Researcher: A histidine sits in a loop at this site, beside a patch of helical leucines. The target is an anti-sigma factor antagonist from an Armatimonadota bacterium, and the binder is a nanobody, numbered sequentially rather than by antibody convention.

Target: MAEAWRVSRLQIEVKYQDNIPIIAASGECDLITSRKLKETIDNLIATGHCKIIFDFTNMTYIDSSGFRTLLDAKKKTSLKGGDIVLVSPSSPVERVYKLLHLDELIVRTDEVESAVQKLETLSCS

Starting binder: QVQLQESGGGLVQPGGSLRLSCAASGSIASMFATGWYRQPPGKQREWVATIISSGDTFYADSVKGRFAISRDNAKNTVYLQMNDLKPEDTAVYYCNAAGDDENSWGQGTQVTVSS

Modelled complex:
Amino acid sequence: MAEAWRVSRLQIEVKYQDNIPIIAASGECDLITSRKLKETIDNLIATGHCKIIFDFTNMTYIDSSGFRTLLDAKKKTSLKGGDIVLVSPSSPVERVYKLLHLDELIVRTDEVESAVQKLETLSCS
Amino acid sequence: QVQLQESGGGLVQPGGSLRLSCAASGSIASMFATGWYRQPPGKQREWVATIISSGDTFYADSVKGRFAISRDNAKNTVYLQMNDLKPEDTAVYYCNAAGDDENSWGQGTQVTVSS
Repeated sequence: MAEAWRVSRLQIEVKYQDNIPIIAASGECDLITSRKLKETIDNLIATGHCKIIFDFTNMTYIDSSGFRTLLDAKKKTSLKGGDIVLVSPSSPVERVYKLLHLDELIVRTDEVESAVQKLETLSCS
Repeated sequence: QVQLQESGGGLVQPGGSLRLSCAASGSIASMFATGWYRQPPGKQREWVATIISSGDTFYADSVKGRFAISRDNAKNTVYLQMNDLKPEDTAVYYCNAAGDDENSWGQGTQVTVSS
């Protein structure tokens, strides 16, 4: 049945640069689809990653549920001396990011290279 | 729109403590982020602390270990416990509440730490 295997409104690809995972997400991140993002994050942390880049260039929608997932990732990575960085947020992501005052909580860069440089200064434990 | 009212500011000696309160006119439990900001004399407003809907807390480096944010959803109130106060903590402190369709600020309460 087509409904039983319908593709999620959120697509995730994991890439790496300098051994730092990059979660490239596209589509819509809300209460329902953010579970896929959380599972991806939790798997990376469980395998020892403490530095994670979120590439939201192609995100068409996000709400507070989506950003809660990022803040949960920040808490988990910070416990190990790491951090997260939001890269190249699309206009819809930028609007919610500012509305919720997340610029103080989540580091943002315009390019992946800048995010890698920022995270390389951290000493994970 | 949620209306916010800060209280608990005042004059305190260095090393002292104050507890700020932020009372909301409506449900604060539905707000994704509630937090405290401050504006020191002659400076721009700066972030102090945030508590999000999950209960997780976040602090500016300058206040970590000295300040604690908390929330009482039944009273629609957010608190900032400020310990070991320093002259550089002197500022007007503002409460903020933000959700997907709302962003509200209080009018501020003055904290003065005399040297």

Modeller: All structures and outcomes here are computed predictions, so experiments might show something different. That histidine, the target's H101, hydrogen-bonds to N96 and N103 in the binder's CDR3 loop. Binder residues F32, I52 and F58 meet target L71, while binder D100 hydrogen-bonds to target S64. Each round mutates the incumbent, the best design so far.

Researcher: How does T50S alter the way the binder recognises the target?

Modeller: Predicted recognition worsens. In CDR2, T50 rests against target L105, which serine hardly reaches. Threonine's methyl group probably supplies useful nonpolar contact, so the starting design stays.

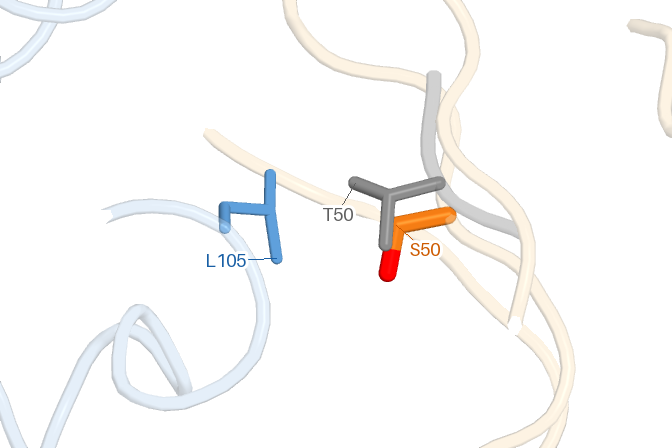
T50S is shown beside target L105, with the old side chain gray, the new one orange and the target blue. In every panel, a dashed line is a polar contact in that particular model; the text counts only contacts that most of the models share.

Researcher: What is your best estimate of whether F32M+F58H+G99Q strengthens, weakens or preserves binding?

Modeller: It weakens it greatly, by this estimate. F32 in CDR1 lies against target S64, R68, L71 and L100, F58 in CDR2 covers target L71, K75 and L105, and G99 in CDR3 skims target L99 and L100. The variant cannot be placed reliably. Losing both phenyl rings may strip the leucine patch of cover, though no mutation is isolated.

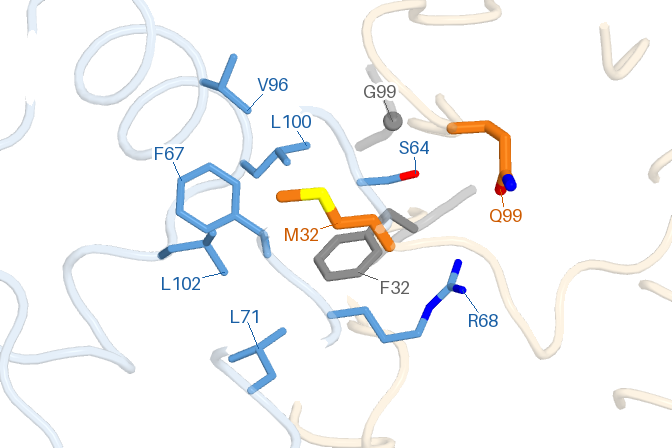
F32M and G99Q are shown with target residues including R68, L71 and L100.

Researcher: In terms of binding, is S53D an improvement or a regression over the incumbent?

Modeller: A predicted improvement. S53 in CDR2 only grazes target R68, whereas aspartate forms a salt bridge, giving that positive side chain a negative partner. This variant becomes the incumbent.

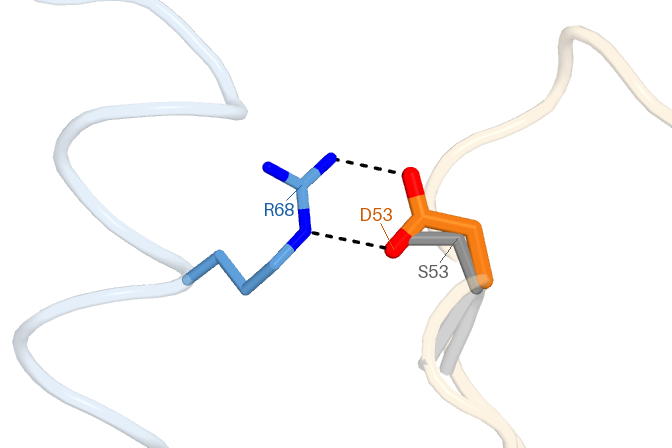
S53D is shown with target R68.

Researcher: Is F32Y+D53S+D100Q a poorer binder than the incumbent?

Modeller: Yes, far poorer in the prediction. It adds a hydroxyl to the ring on the leucine patch, removes the charge paired with target R68, and replaces the CDR3 aspartate bonded to target S64. Without a dependable pose, I cannot apportion the damage.

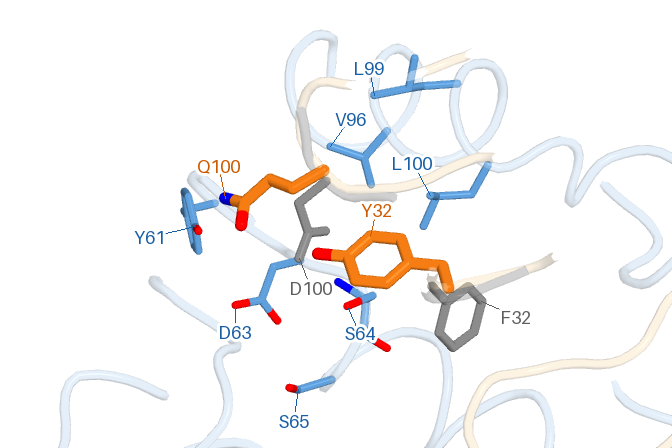
F32Y and D100Q are overlaid on the earlier design's pose, near target D63, S64 and L100.

Researcher: Is D53P+D100N+N103T expected to gain affinity?

Modeller: No, computed affinity drops steeply. The original residues make the salt bridge to target R68 and hydrogen bonds to target S64, H101 and the L99 backbone. Disturbing these polar links together may be too much, but the variant's contacts are uncertain.

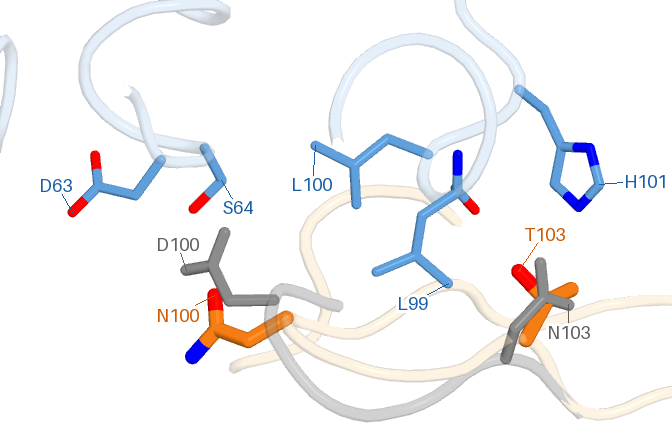
D100N and N103T are overlaid on the earlier design's pose, near target S64, L99 and H101.

Researcher: How does F32Y+N96Y alter recognition?

Modeller: Modelled recognition worsens greatly. Y32 keeps the phenylalanine's contacts and adds a hydrogen bond to the target's R68 backbone. Y96 leans on target H101 where asparagine hydrogen-bonded. Elsewhere, framework W105 gains contact with H101, and binder D100 loses its packing against target S64. The lost histidine bond or a poorly accommodated hydroxyl could be responsible.

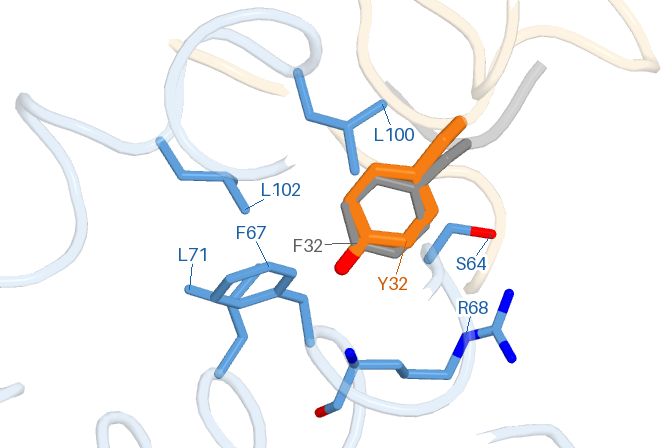
F32Y is shown with target residues including S64, R68 and L71.

Researcher: Would you estimate that G99V+N103H strengthens, weakens or preserves binding?

Modeller: It weakens it severely, by this estimate. G99 lightly touches target L99 and L100, and N103 bonds to target H101 and the L99 backbone. Larger side chains might crowd CDR3 here, but no trustworthy pose emerges to confirm that.

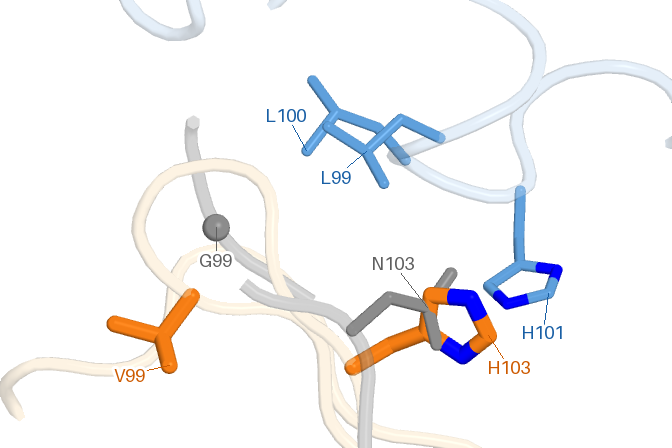
N103H and G99V are shown with target L99, L100 and H101.

Researcher: Is F32L+F58P an improvement or a regression?

Modeller: A large predicted regression. Both rings touching target L71 disappear, and the binder has no settled position. Leucine stays hydrophobic but lacks a flat face, while proline could distort the CDR2 backbone. Either might explain it.

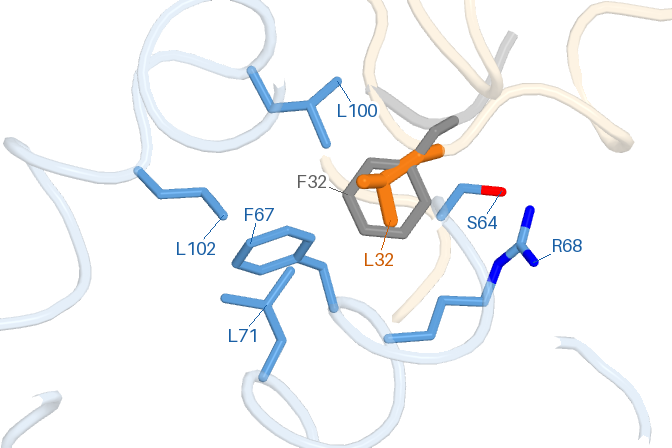
F32L is shown with target residues including L71, L100 and L102.

Researcher: Is N103Q a poorer binder than the incumbent?

Modeller: No, an equivalent one, as modelled. Glutamine keeps the hydrogen bond to target H101 and rests against target L99 instead of bonding to its backbone. That backbone bond seems replaceable. The incumbent stays.

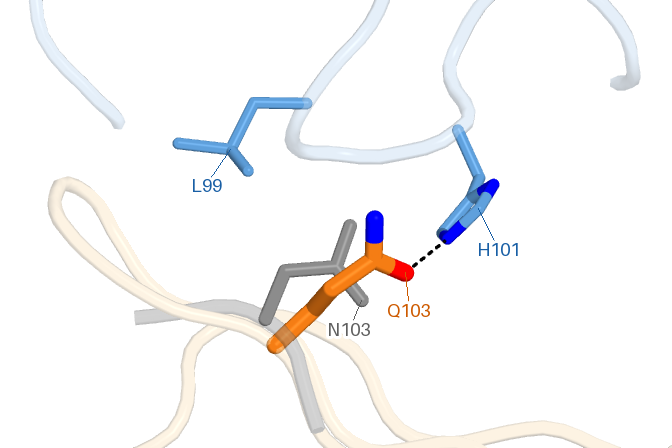
N103Q is shown with target L99 and H101.

Researcher: Is D101Y+N103S expected to gain affinity?

Modeller: Yes, predicted affinity improves. In CDR3, D101 has no steady target contact, while tyrosine brushes target L99. S103 retains only the hydrogen bond to target H101, and binder D100 stops pressing against target D63. Reduced repulsion between acids might help, but the contacts give no clear explanation. Both mutations carry forward.

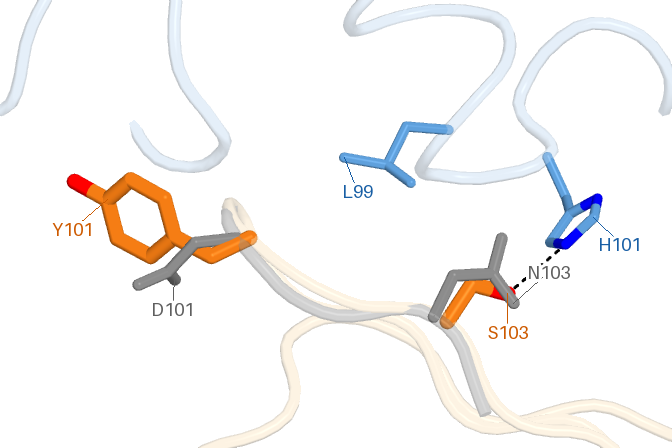
N103S and D101Y are shown with target L99 and H101.

Researcher: How does S54D alter recognition?

Modeller: Predicted recognition is essentially unchanged. S54 in CDR2 has no lasting contact, and aspartate just reaches target R68 without a salt bridge. A nearby opposite charge is apparently not enough, so the incumbent stands.

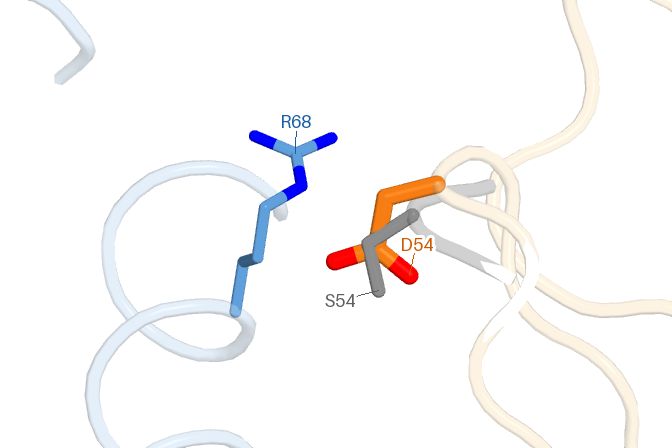
S54D is shown with target R68.

Researcher: What is your estimate for A33I+S54D+G99N: stronger, weaker or preserved binding?

Modeller: Stronger, by this estimate. In CDR1, I33 settles against target L100, which alanine scarcely touches. D54 grazes target R68, N99 skims target L99 and L100 as glycine does, and binder D100 regains contact with target D63. Since S54D alone is neutral, added hydrophobic packing is a plausible cause, though A33I is not isolated. All three join the incumbent.

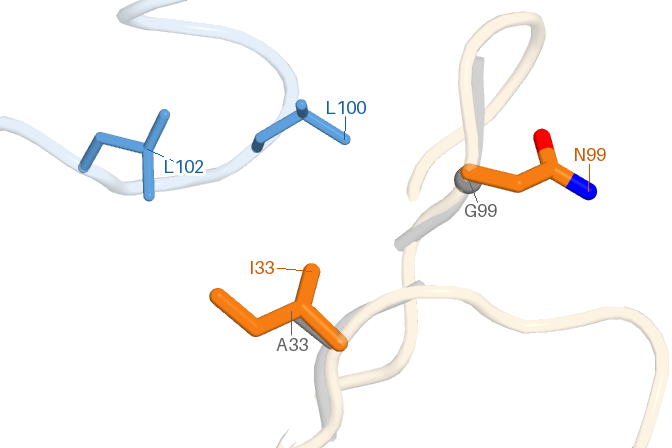
A33I and G99N are shown with target L100 and L102.

Researcher: Is F32H an improvement or a regression?

Modeller: A large regression in computed binding. Histidine touches and hydrogen-bonds to target S64 but loses phenylalanine's contacts with target R68, L71 and L100. This lone mutation suggests that hydrophobic coverage matters much more here than an extra polar bond.

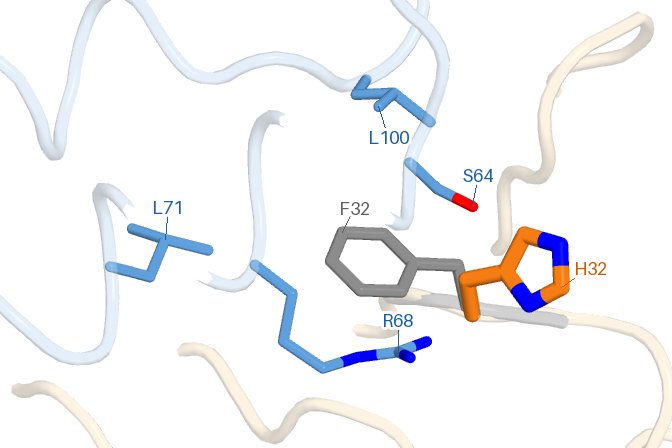
F32H is shown with target S64, R68, L71 and L100.

Researcher: Is F58L+N99S+S103D a poorer binder than the incumbent?

Modeller: Yes, it is predicted to be poorer. L58 keeps contact with target K74 and L105 but gives up L71 and K75. S99 remains marginal, and D103 keeps the bond to target H101 while also resting against it. Target K75 gains a salt bridge to binder D56 but loses its bond to the binder's T57 backbone. Reduced coverage at 58 is a likely, unproven cause.

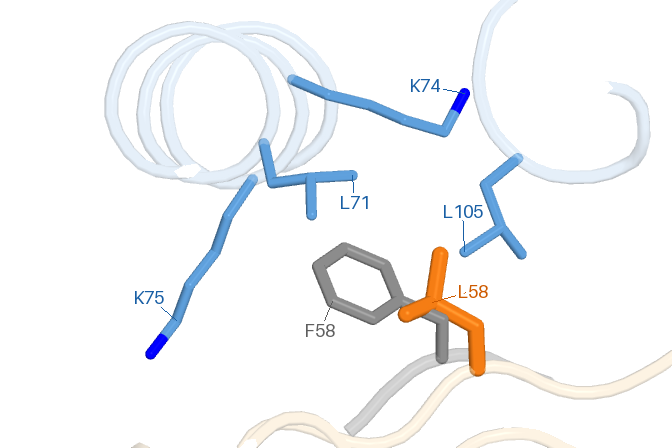
F58L is shown with target L71, K74, K75 and L105.

Researcher: Is F32M+I33W+D53Q expected to gain affinity?

Modeller: No, modelled affinity falls sharply. W33 bonds to target S64 and spreads over F67, L71, L100 and L102, while M32 retains only S64, and Q53 loses target R68. Binder I52 leaves target L71, binder N96 loses its histidine bond, and binder D56 trades packing for a salt bridge with target K75. Tryptophan may be claiming the patch at the expense of the surrounding fit.

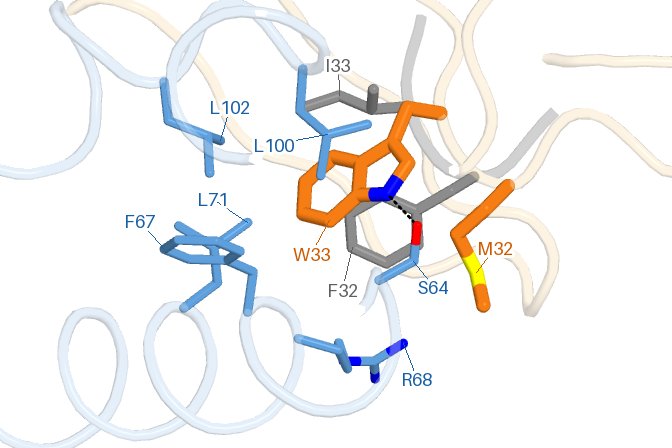
I33W and F32M are shown with target residues including F67, L71 and L100.

Researcher: How does D53E alter recognition?

Modeller: It is about the same in the prediction. Glutamate preserves the salt bridge to target R68, whose flexible side chain presumably accommodates the longer acid. D53 stays.

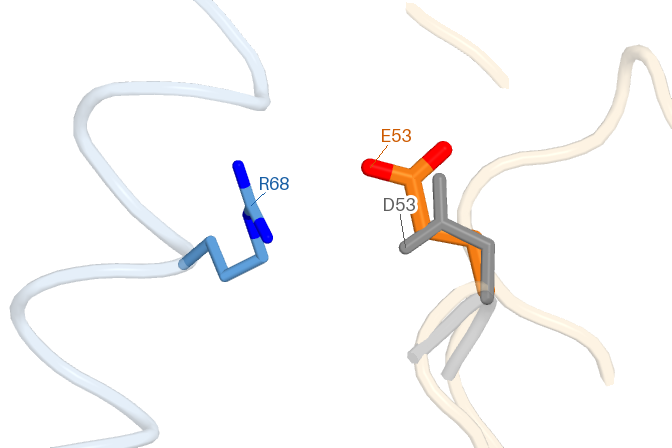
D53E is shown with target R68.

Researcher: Would you estimate that I33V strengthens, weakens or preserves binding?

Modeller: Preserves it, by this estimate. Valine sits against target L100 as isoleucine does, so the smaller branched side chain appears sufficient. The incumbent keeps I33.

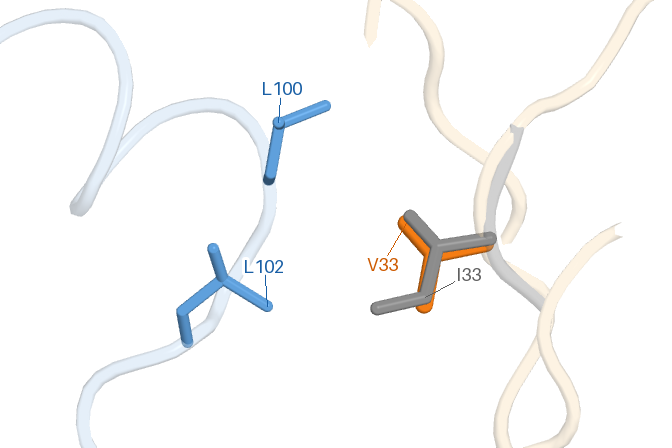
I33V is shown with target L100 and L102.

Researcher: Is D54N an improvement or a regression?

Modeller: Neither; its predicted binding is on par. Both residues only brush target R68, again suggesting that charge at binder position 54 adds little. D54 stays.

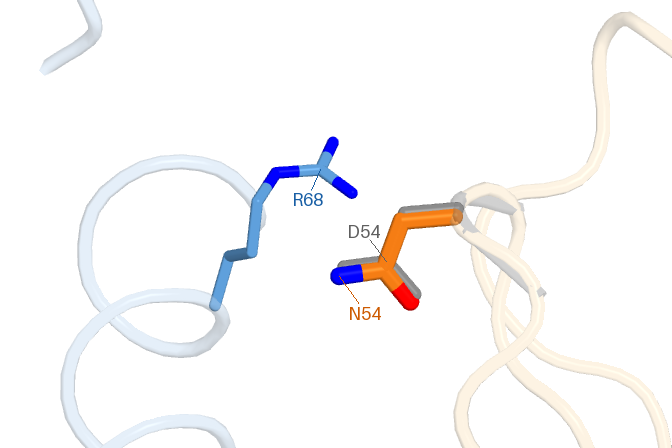
D54N is shown with target R68.

Researcher: Which design comes out best overall?

Modeller: The one carrying A33I+S53D+S54D+G99N+D101Y+N103S. It is predicted to bind far better than the start, with a confidently modelled interface.

Its sequence: QVQLQESGGGLVQPGGSLRLSCAASGSIASMFITGWYRQPPGKQREWVATIIDDGDTFYADSVKGRFAISRDNAKNTVYLQMNDLKPEDTAVYYCNAANDYESSWGQGTQVTVSS

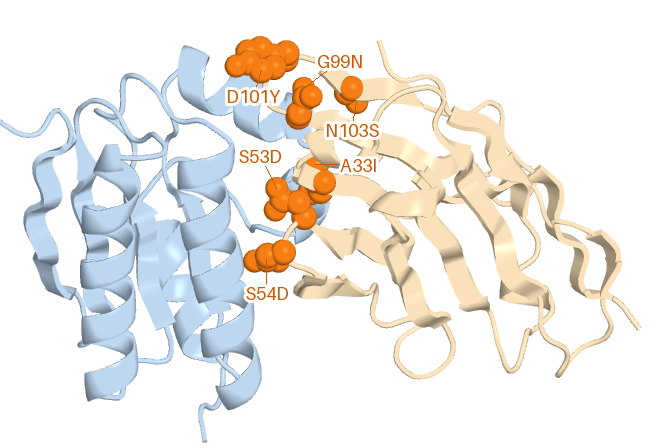
The final complex is shown with the target pale blue, the binder pale orange and side chains that differ from the start as orange spheres.

Researcher: What does this target want from a binder?

Modeller: The predictions favor hydrophobic cover for its leucines, with polar partners around them. The clearest cases are phenylalanine at binder position 32, against target L71 and L100, and either acid at 53, paired with target R68. Threonine at 50 suits target L105 better than serine. With less direct support, they favor phenylalanine at 58 and isoleucine or valine at 33.

In CDR3, the favored designs keep D100 bonded to target S64, and offer target H101 hydrogen bonds from N96 and a neutral polar residue at 103. Binder position 54 tolerates serine, aspartate or asparagine.

The predictions argue against histidine at 32 and against replacing several established contacts at once. In these variants, a new hydrogen bond or salt bridge does not make up for lost packing on the leucine patch.